# Building a helical minibinder against an anti-sigma factor antagonist from Bacteroidota

The target, an anti-sigma factor antagonist from Bacteroidota, presents a site where greasy and charged groups are interleaved. L64, L65, I67, I89, I92 and L95 offer hydrophobic surface, but the acids D28, E88 and D97 and the base R61 lie among them, with S57, N68 and Y98 adding polar groups. A binder must cover the first kind of surface without leaving the second unanswered.

Target sequence: MNIAFSIIRSENPIIISIDGRLDAINADSFETAIHDYLSQKTDNLVFDLEKLAYISSAGIRVFLLLINKLEASKKKIGIINPDEMVKEIIEISGLKDYMPVFANMEEAIVSFKSI

The starting binder is an 89-residue helical protein that meets this site with helix 1, helix 3 and the loop before helix 3.

Starting binder sequence: MSEEEEEEEEEEEDEKIIDEIMDQIIEVKMELKKSKGDEEAQDRLFDRMLNLLQEAMKLLDRHEELKIIRAVFERFFMFAEAYRRLRSQ

This is the structural model for those sequences.
Amino acid sequence: MNIAFSIIRSENPIIISIDGRLDAINADSFETAIHDYLSQKTDNLVFDLEKLAYISSAGIRVFLLLINKLEASKKKIGIINPDEMVKEIIEISGLKDYMPVFANMEEAIVSFKSI
Amino acid sequence: MSEEEEEEEEEEEDEKIIDEIMDQIIEVKMELKKSKGDEEAQDRLFDRMLNLLQEAMKLLDRHEELKIIRAVFERFFMFAEAYRRLRSQ
Repeated sequence: MNIAFSIIRSENPIIISIDGRLDAINADSFETAIHDYLSQKTDNLVFDLEKLAYISSAGIRVFLLLINKLEASKKKIGIINPDEMVKEIIEISGLKDYMPVFANMEEAIVSFKSI
Repeated sequence: MSEEEEEEEEEEEDEKIIDEIMDQIIEVKMELKKSKGDEEAQDRLFDRMLNLLQEAMKLLDRHEELKIIRAVFERFFMFAEAYRRLRSQ
């Protein structure tokens, strides 16, 4: 409802832009939508958070569960463009240990390509 | 109601509680950053964080599917416990 995502890049890494607020109201439906997309093609994943205004602990849980799921397929998740508040929450919550923050889309793409 | 449906409902309720505890842990950690230099406030905040983590890990012990969340909380717990030991010397 207060969240949407769009596919910016559909191949390694898949880049998804998140627009709005990721909170307890929409976290489960967001998780389902991401899983539905990934069931068609699983790959390394980057979230573009430029338009993400807010993330709650429910959103943090969704990211942690996605990390765990992708690890089973030896795929990883990264982040670009969080604002200062969202970046601080990512650091405080411990997500940064599992989900690196890249400076920009180009750096993320280079980092996830094999050779 | 089937056993499978009862387990799903219990998991959803525990997830809500775990999410609420994580929100509180994030608030405590933000307060810890703002209270640097105030040892009495730091001690209280770390004690509160340890209590929250103990409560959450009891719930997480029942949910293997949430083990990555448990691992995150366990690292926070070990760090906070180490702080408390140093402060009590």

In the starting model, the binder's E15 and D19 form salt bridges with R61, D23 hydrogen-bonds to S57, and K33 pairs with E88. I68, I69 and V72 pack around L64. Everything here, structures and outcomes alike, is a prediction model's view of the interface, not a laboratory result. Each step is compared with the incumbent, the best design so far.

## Step 1: M22→N + D23→T + L66→G

These mutations fall on helix 1 (22, 23) and the loop (66). The variant is predicted to engage the target far less strongly than the incumbent does, so the start is kept. M22 packed on S57, D23 hydrogen-bonded to S57 and L66 packed on L65; the variant has no reliable modelled placement. Losing two hydrophobic side chains and an acid together probably hurts, but the shares cannot be separated.

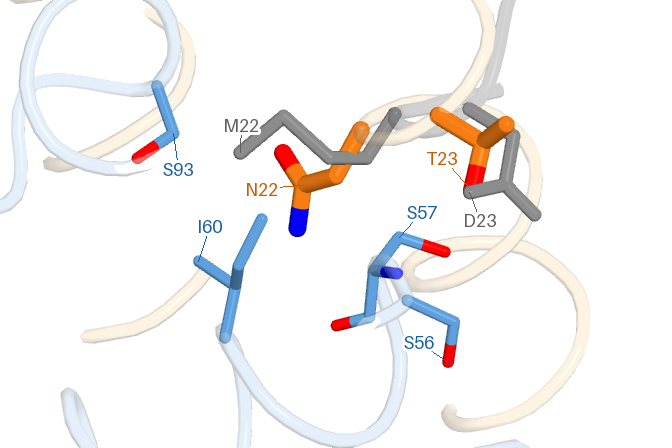
Close-up of M22→N and D23→T, with the variant laid onto the earlier design's pose: old side chains gray, new ones orange, and target residues S56, S57, I60 and S93 blue. Throughout, dashed lines are the polar contacts of just the one model drawn; a bond that most other predictions lack is treated as absent in the text.

## Step 2: M30→F + V72→M

Position 30 is on helix 1 and position 72 on helix 3. Given this pair, the model would expect binding that is improved, and the variant becomes the incumbent. M30 packed on I89 and I92; F30 packs on E88 and I92. M72 keeps V72's contacts with L64 and Y98 and adds G94. Larger hydrophobic side chains may cover this surface better, though the pair was not split.

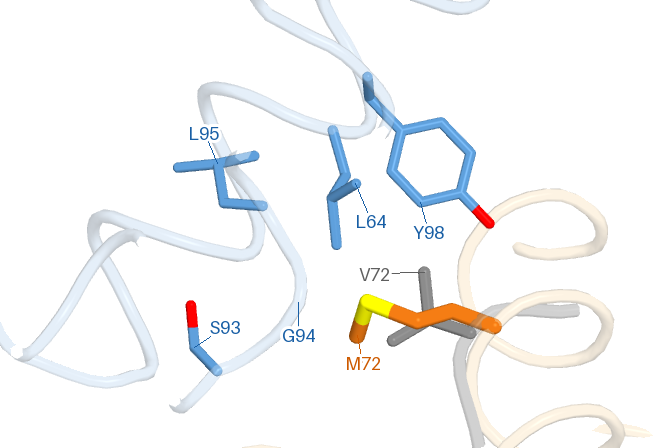
Close-up of V72→M with target residues L64, S93, G94, L95 and Y98.

## Step 3: D23→Y + F76→I

Here one mutation is on helix 1 and the other on helix 3. Predicted change in binding: a large decrease, and the incumbent stays. The binder shifts on the target. D23's hydrogen bonds to S57 give way to Y23 packing on Y54, M85 and I89 and bonding to the backbone of I55, while residue 76 trades S93 and G94 for I92. A bulky aromatic probably cannot stand in for a small acid beside S57, although F76→I may contribute.

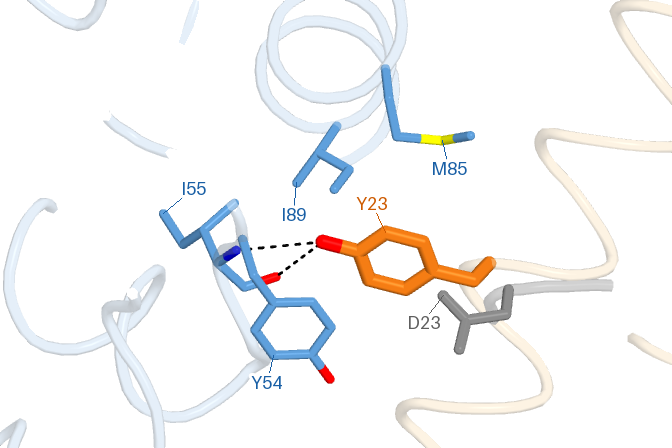
Close-up of D23→Y, with the old binder laid onto the new pose and target residues Y54, I55, M85 and I89 shown.

## Step 4: D19→E + I68→V

Both changes are conservative: a longer acid on helix 1 and a smaller aliphatic on helix 3. The variant is nonetheless predicted to engage the target far less strongly than the incumbent, which is retained. D19 held R61 by a salt bridge and packed on S57 and A58; I68 packed on L64, I67, N68 and Y98. The model cannot place the variant with confidence. Charge and greasiness both survive, so size may be what matters, at either position or both.

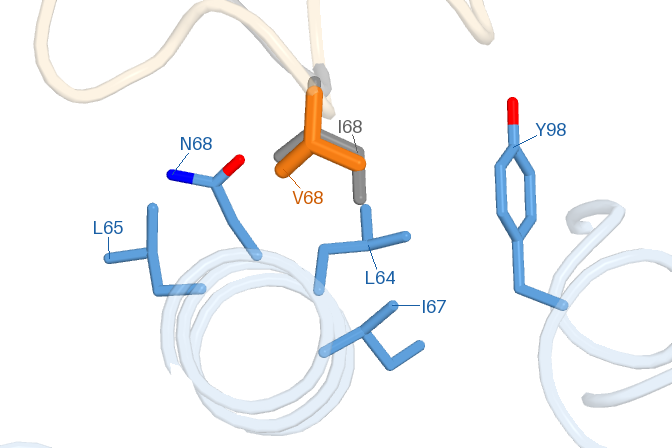
Close-up of I68→V with target residues L64, L65, I67, N68 and Y98.

## Step 5: E15→D + D19→S + K67→I

Two mutations sit on helix 1 and one on helix 3. Given these three, the model would expect binding that is greatly diminished; the incumbent is unchanged. E15 and D19 both paired with R61, whereas K67 only grazed N68. No trustworthy pose emerges for the variant. Serine carries no charge to answer R61, which is a likely part of the loss, but E15→D also shortens the neighboring acid.

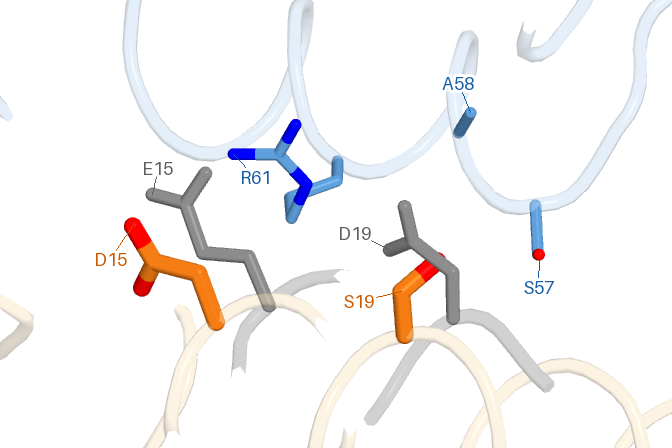
Close-up of E15→D and D19→S with target residues S57, A58 and R61.

## Step 6: E20→A + M22→F

Both positions are on helix 1. Predicted change in binding: none to speak of, so the incumbent is not replaced. E20 has no steady contact before or after. F22 keeps M22's packing on S57 and I60 and adds S56 and I89, but the pose shifts, and D19 moves from S57 and A58 to A24. The larger ring's extra contacts may simply be offset by those lost nearby.

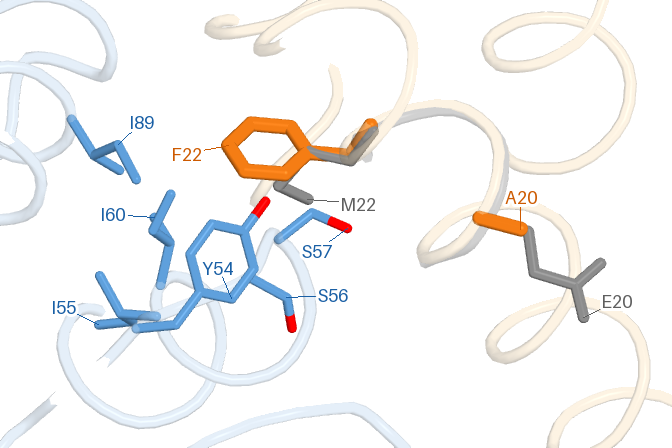
Close-up of E20→A and M22→F, with the old binder laid onto the new pose and target residues Y54, I55, S56, S57, I60 and I89 shown.

## Step 7: E15→I + D19→L + K67→E

The helix 1 acids become aliphatic, and a helix 3 lysine becomes an acid. The variant is predicted to engage the target far less strongly than the incumbent, which stands. This time the contacts are readable: I15 still packs on R61, and L19 still packs on S57, A58 and R61, but both salt bridges to R61 are gone. The inference is that touching R61 is not enough and that its charge needs a partner. K67→E, at a marginal contact, cannot be excluded.

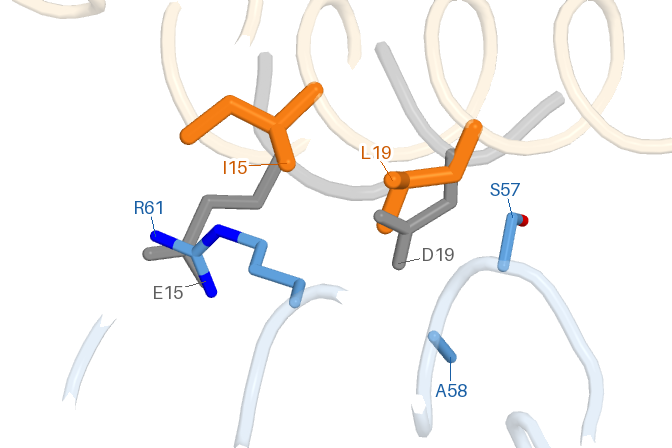
Close-up of E15→I and D19→L with target residues S57, A58 and R61.

## Step 8: D23→L + K33→R + L66→Y

Two helix 1 positions and one loop position change. Given these mutations, the model would expect binding that is much diminished, and the incumbent is kept. R33 preserves the salt bridge with E88. Y66 leaves L65 for S57 and R61, while L23 loses every hydrogen bond to S57 and only brushes M85. The binder also shifts. Leucine's side chain cannot hydrogen-bond, a plausible cause, though L66→Y might also drive the shift.

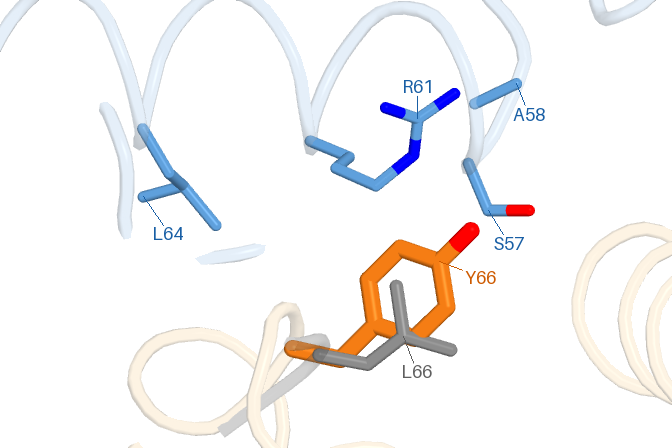
Close-up of L66→Y, with the old binder laid onto the new pose and target residues S57, A58, R61 and L64 shown.

## Step 9: A71→M + R75→A

Both mutations are on helix 3. Predicted change in binding: a large decrease; the incumbent remains. A71 made only slight contact with Y98, while R75 formed a salt bridge with D97. The variant yields no dependable pose. Alanine leaves D97 without its opposite charge, which probably costs binding, but the bulk added by A71→M may matter too.

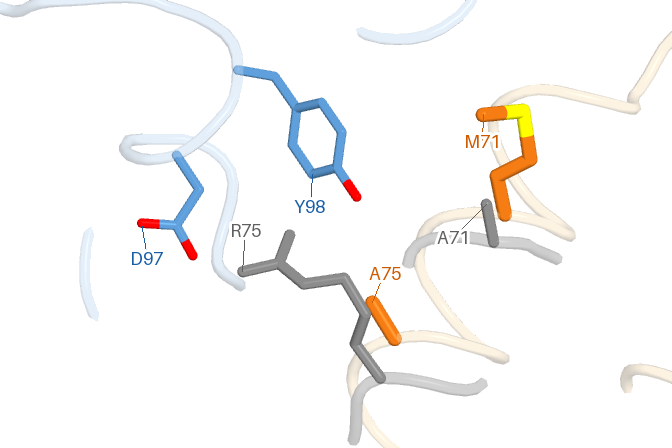
Close-up of A71→M and R75→A with target residues D97 and Y98.

## Step 10: F30→L + I69→V

An aromatic on helix 1 and an aliphatic on helix 3 each become a smaller aliphatic. The variant is predicted to engage the target about as strongly as the incumbent, which is therefore not replaced. L30 still packs on E88 and I92. V69 keeps L64 but loses R61, and M72 picks up I60 and S93. Both sites stay hydrophobic, which may be why the pair is tolerated.

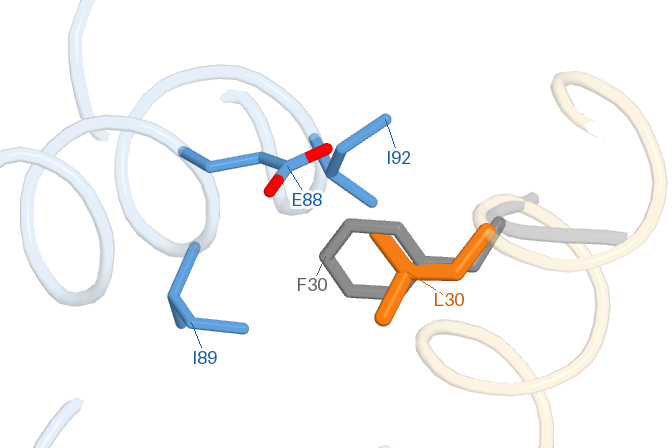
Close-up of F30→L with target residues E88, I89 and I92.

## Step 11: D19→W + F30→R + K33→R

All three mutations lie on helix 1. Given them, the model would expect binding that is far weaker, and the incumbent holds. D19 paired with R61, F30 packed on E88 and I92, and K33 paired with E88; no confident placement replaces these contacts. Tryptophan removes the charge facing R61 and arginine puts one on greasy I92. Either could be responsible. K33→R kept its salt bridge in step 8, so it is a weaker suspect.

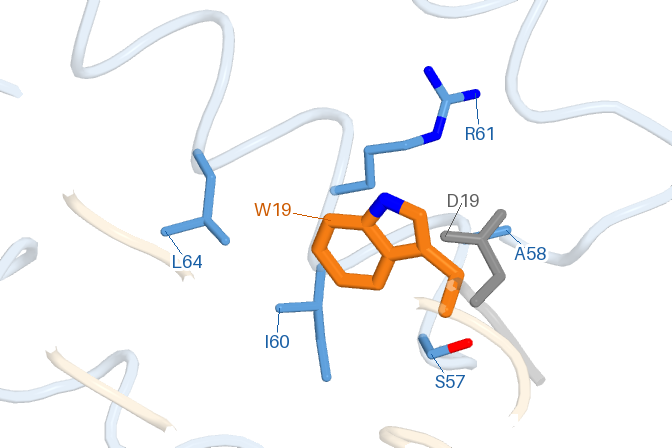
Close-up of D19→W with target residues S57, A58, I60, R61 and L64.

## Step 12: F30→Q + L66→A

One mutation is on helix 1, the other in the loop. Predicted change in binding: a large decrease, with the incumbent retained. F30 packed on E88 and I92, and L66 on L65. The variant's pose is too uncertain to read. Polar glutamine is probably a poor match for I92, but alanine also trims the hydrophobic contact at L65, and the two effects are not separated.

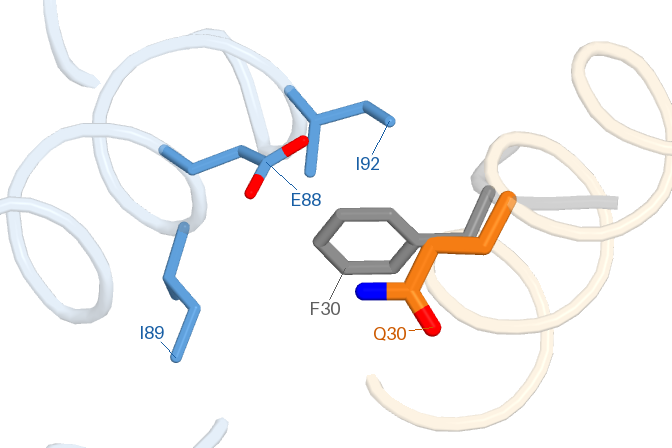
Close-up of F30→Q, with the variant laid onto the earlier design's pose and target residues E88, I89 and I92 shown.

## Step 13: F30→D + M72→E

An acid replaces a hydrophobic residue on each of helices 1 and 3. The variant is predicted to engage the target far less strongly than the incumbent, so nothing is carried forward. F30 packed on E88 and I92; M72 packed on L64, G94 and Y98. The model finds no settled arrangement. D30 would bring negative charge near the target's E88, and E72 would place it against L64, so both are plausible culprits.

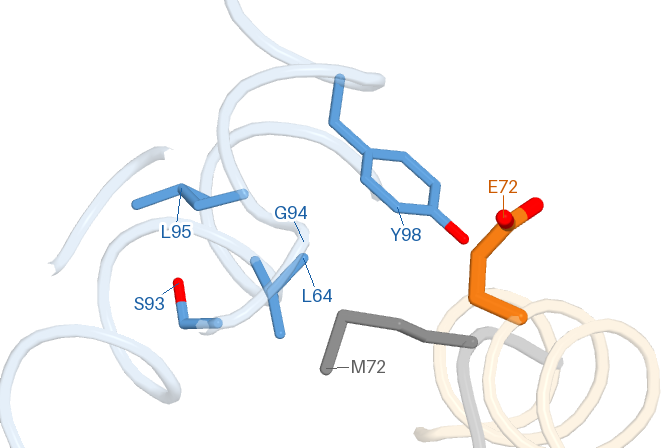
Close-up of M72→E, with the variant laid onto the earlier design's pose and target residues L64, S93, G94, L95 and Y98 shown.

## Step 14: K29→R + M72→G + R75→L

One helix 1 and two helix 3 positions change. Given these mutations, the model would expect binding that is severely diminished; the incumbent stays. K29's side chain hydrogen-bonded to the backbone of I92, M72 packed on L64, G94 and Y98, and R75 paired with D97. The variant cannot be placed reliably. Glycine offers no side chain to pack and leucine no charge for D97, either of which may explain the loss.

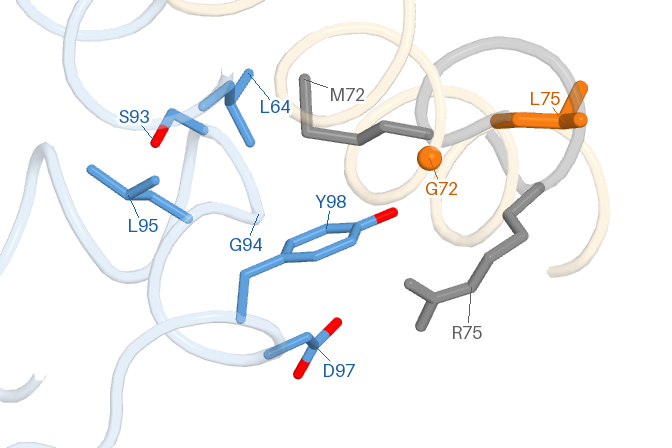
Close-up of M72→G and R75→L, with the variant laid onto the earlier design's pose and target residues L64, S93, G94, L95, D97 and Y98 shown.

## Step 15: F30→K + I69→V + F76→Y

Position 30 is on helix 1; the others are on helix 3. Predicted change in binding: a large decrease, leaving the incumbent in place. F30 packed on E88 and I92, I69 on R61 and L64, and F76 on S93 and G94. No firm pose is modelled. Since I69→V was tolerated beside F30→L, suspicion falls on the charge at 30 or the added hydroxyl at 76, without deciding between them.

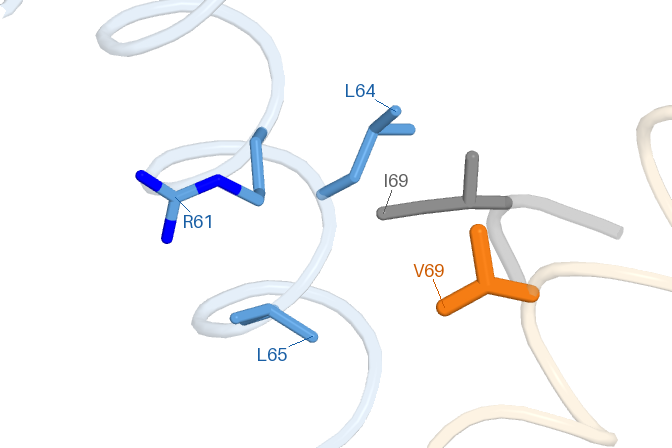
Close-up of I69→V, with the variant laid onto the earlier design's pose and target residues R61, L64 and L65 shown.

## Step 16: E15→Q + K29→R + I68→A

Two mutations are on helix 1 and one on helix 3. The variant is predicted to engage the target far less strongly than the incumbent, which is kept. E15 paired with R61, K29 bonded to the backbone of I92, and I68 packed on L64, I67, N68 and Y98. The variant's position is unresolved. Glutamine lacks the charge for R61 and alanine covers less surface; both probably count, in unknown proportion.

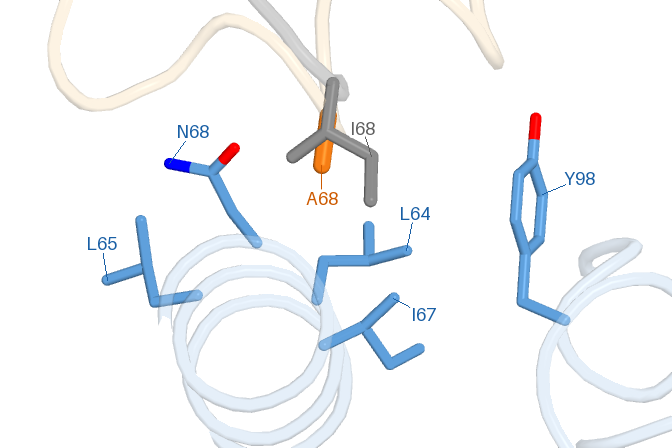
Close-up of I68→A with target residues L64, L65, I67, N68 and Y98.

## Step 17: D23→N + E65→N

One mutation is on helix 1, the other in the loop. Given the pair, the model would expect binding that is greatly reduced, and the incumbent survives. D23 hydrogen-bonded to S57, while E65 made only glancing contact with L65 and N68. No reliable pose is found. Asparagine matches aspartate in size and can still hydrogen-bond, so the contacts do not fully explain the drop; the lost charge may matter.

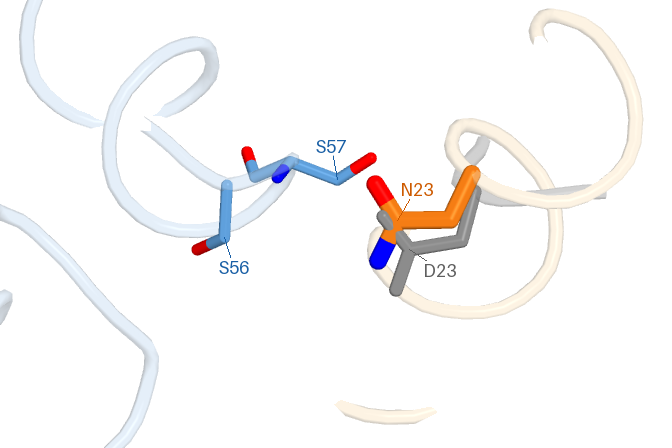
Close-up of D23→N, with the variant laid onto the earlier design's pose and target residues S56 and S57 shown.

## Step 18: E12→K + K67→Y + A71→D

Position 12 is on helix 1; positions 67 and 71 are on helix 3. Predicted change in binding: an increase, and this variant becomes the incumbent. E12 sat near D28, like charge against like; K12 forms a salt bridge with it. Y67 packs on and hydrogen-bonds to N68, which K67 merely grazed, and D71 does the same with Y98, which A71 scarcely reached. Replacing repulsion with attraction probably helps, but the three contributions are not separated.

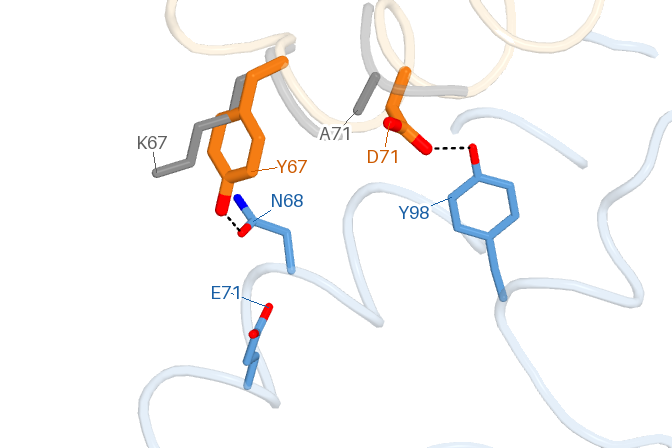
Close-up of K67→Y and A71→D with target residues N68, E71 and Y98.

## The final design

The last incumbent is the overall best, and it is predicted to bind far more strongly than the start. It carries E12→K, M30→F, K67→Y, A71→D and V72→M.

Final binder sequence: MSEEEEEEEEEKEDEKIIDEIMDQIIEVKFELKKSKGDEEAQDRLFDRMLNLLQEAMKLLDRHEELYIIRDMFERFFMFAEAYRRLRSQ

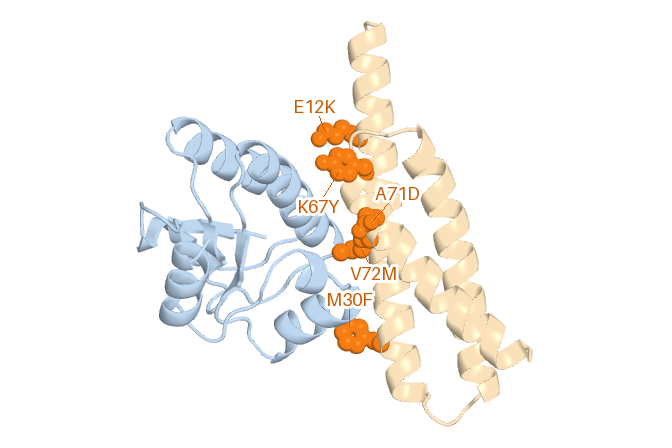
The whole final complex, with the target pale blue, the binder pale orange, and the side chains that differ from the start as orange spheres.

## What this target wants from a binder

The predictions favor a binder that answers each charge and keeps grease on grease. R61 appears to want acids at binder positions 15 and 19: every set that altered them fared far worse, even when D19 became glutamate, though other mutations always came along. D23 opposite S57 looks equally demanding, since threonine, tyrosine, leucine and asparagine all appeared in failing sets. Lysine at 12 suits D28, a basic residue at 33 suits E88, and arginine at 75 suits D97.

Between these charges, position 30 favors a hydrophobic side chain: phenylalanine and leucine serve, while every set with a charged or polar residue there failed. Position 72 favors methionine, and glycine or glutamate is best avoided. Isoleucine at 68 is the safest choice, while 69 accepts valine and 22 accepts phenylalanine, each in a tolerated pair. Tyrosine at 67 and aspartate at 71 add predicted contacts with N68 and Y98, but their individual worth remains untested. The main things to avoid are uncharged residues facing R61 or D97, and polar or charged ones against I92 and L64.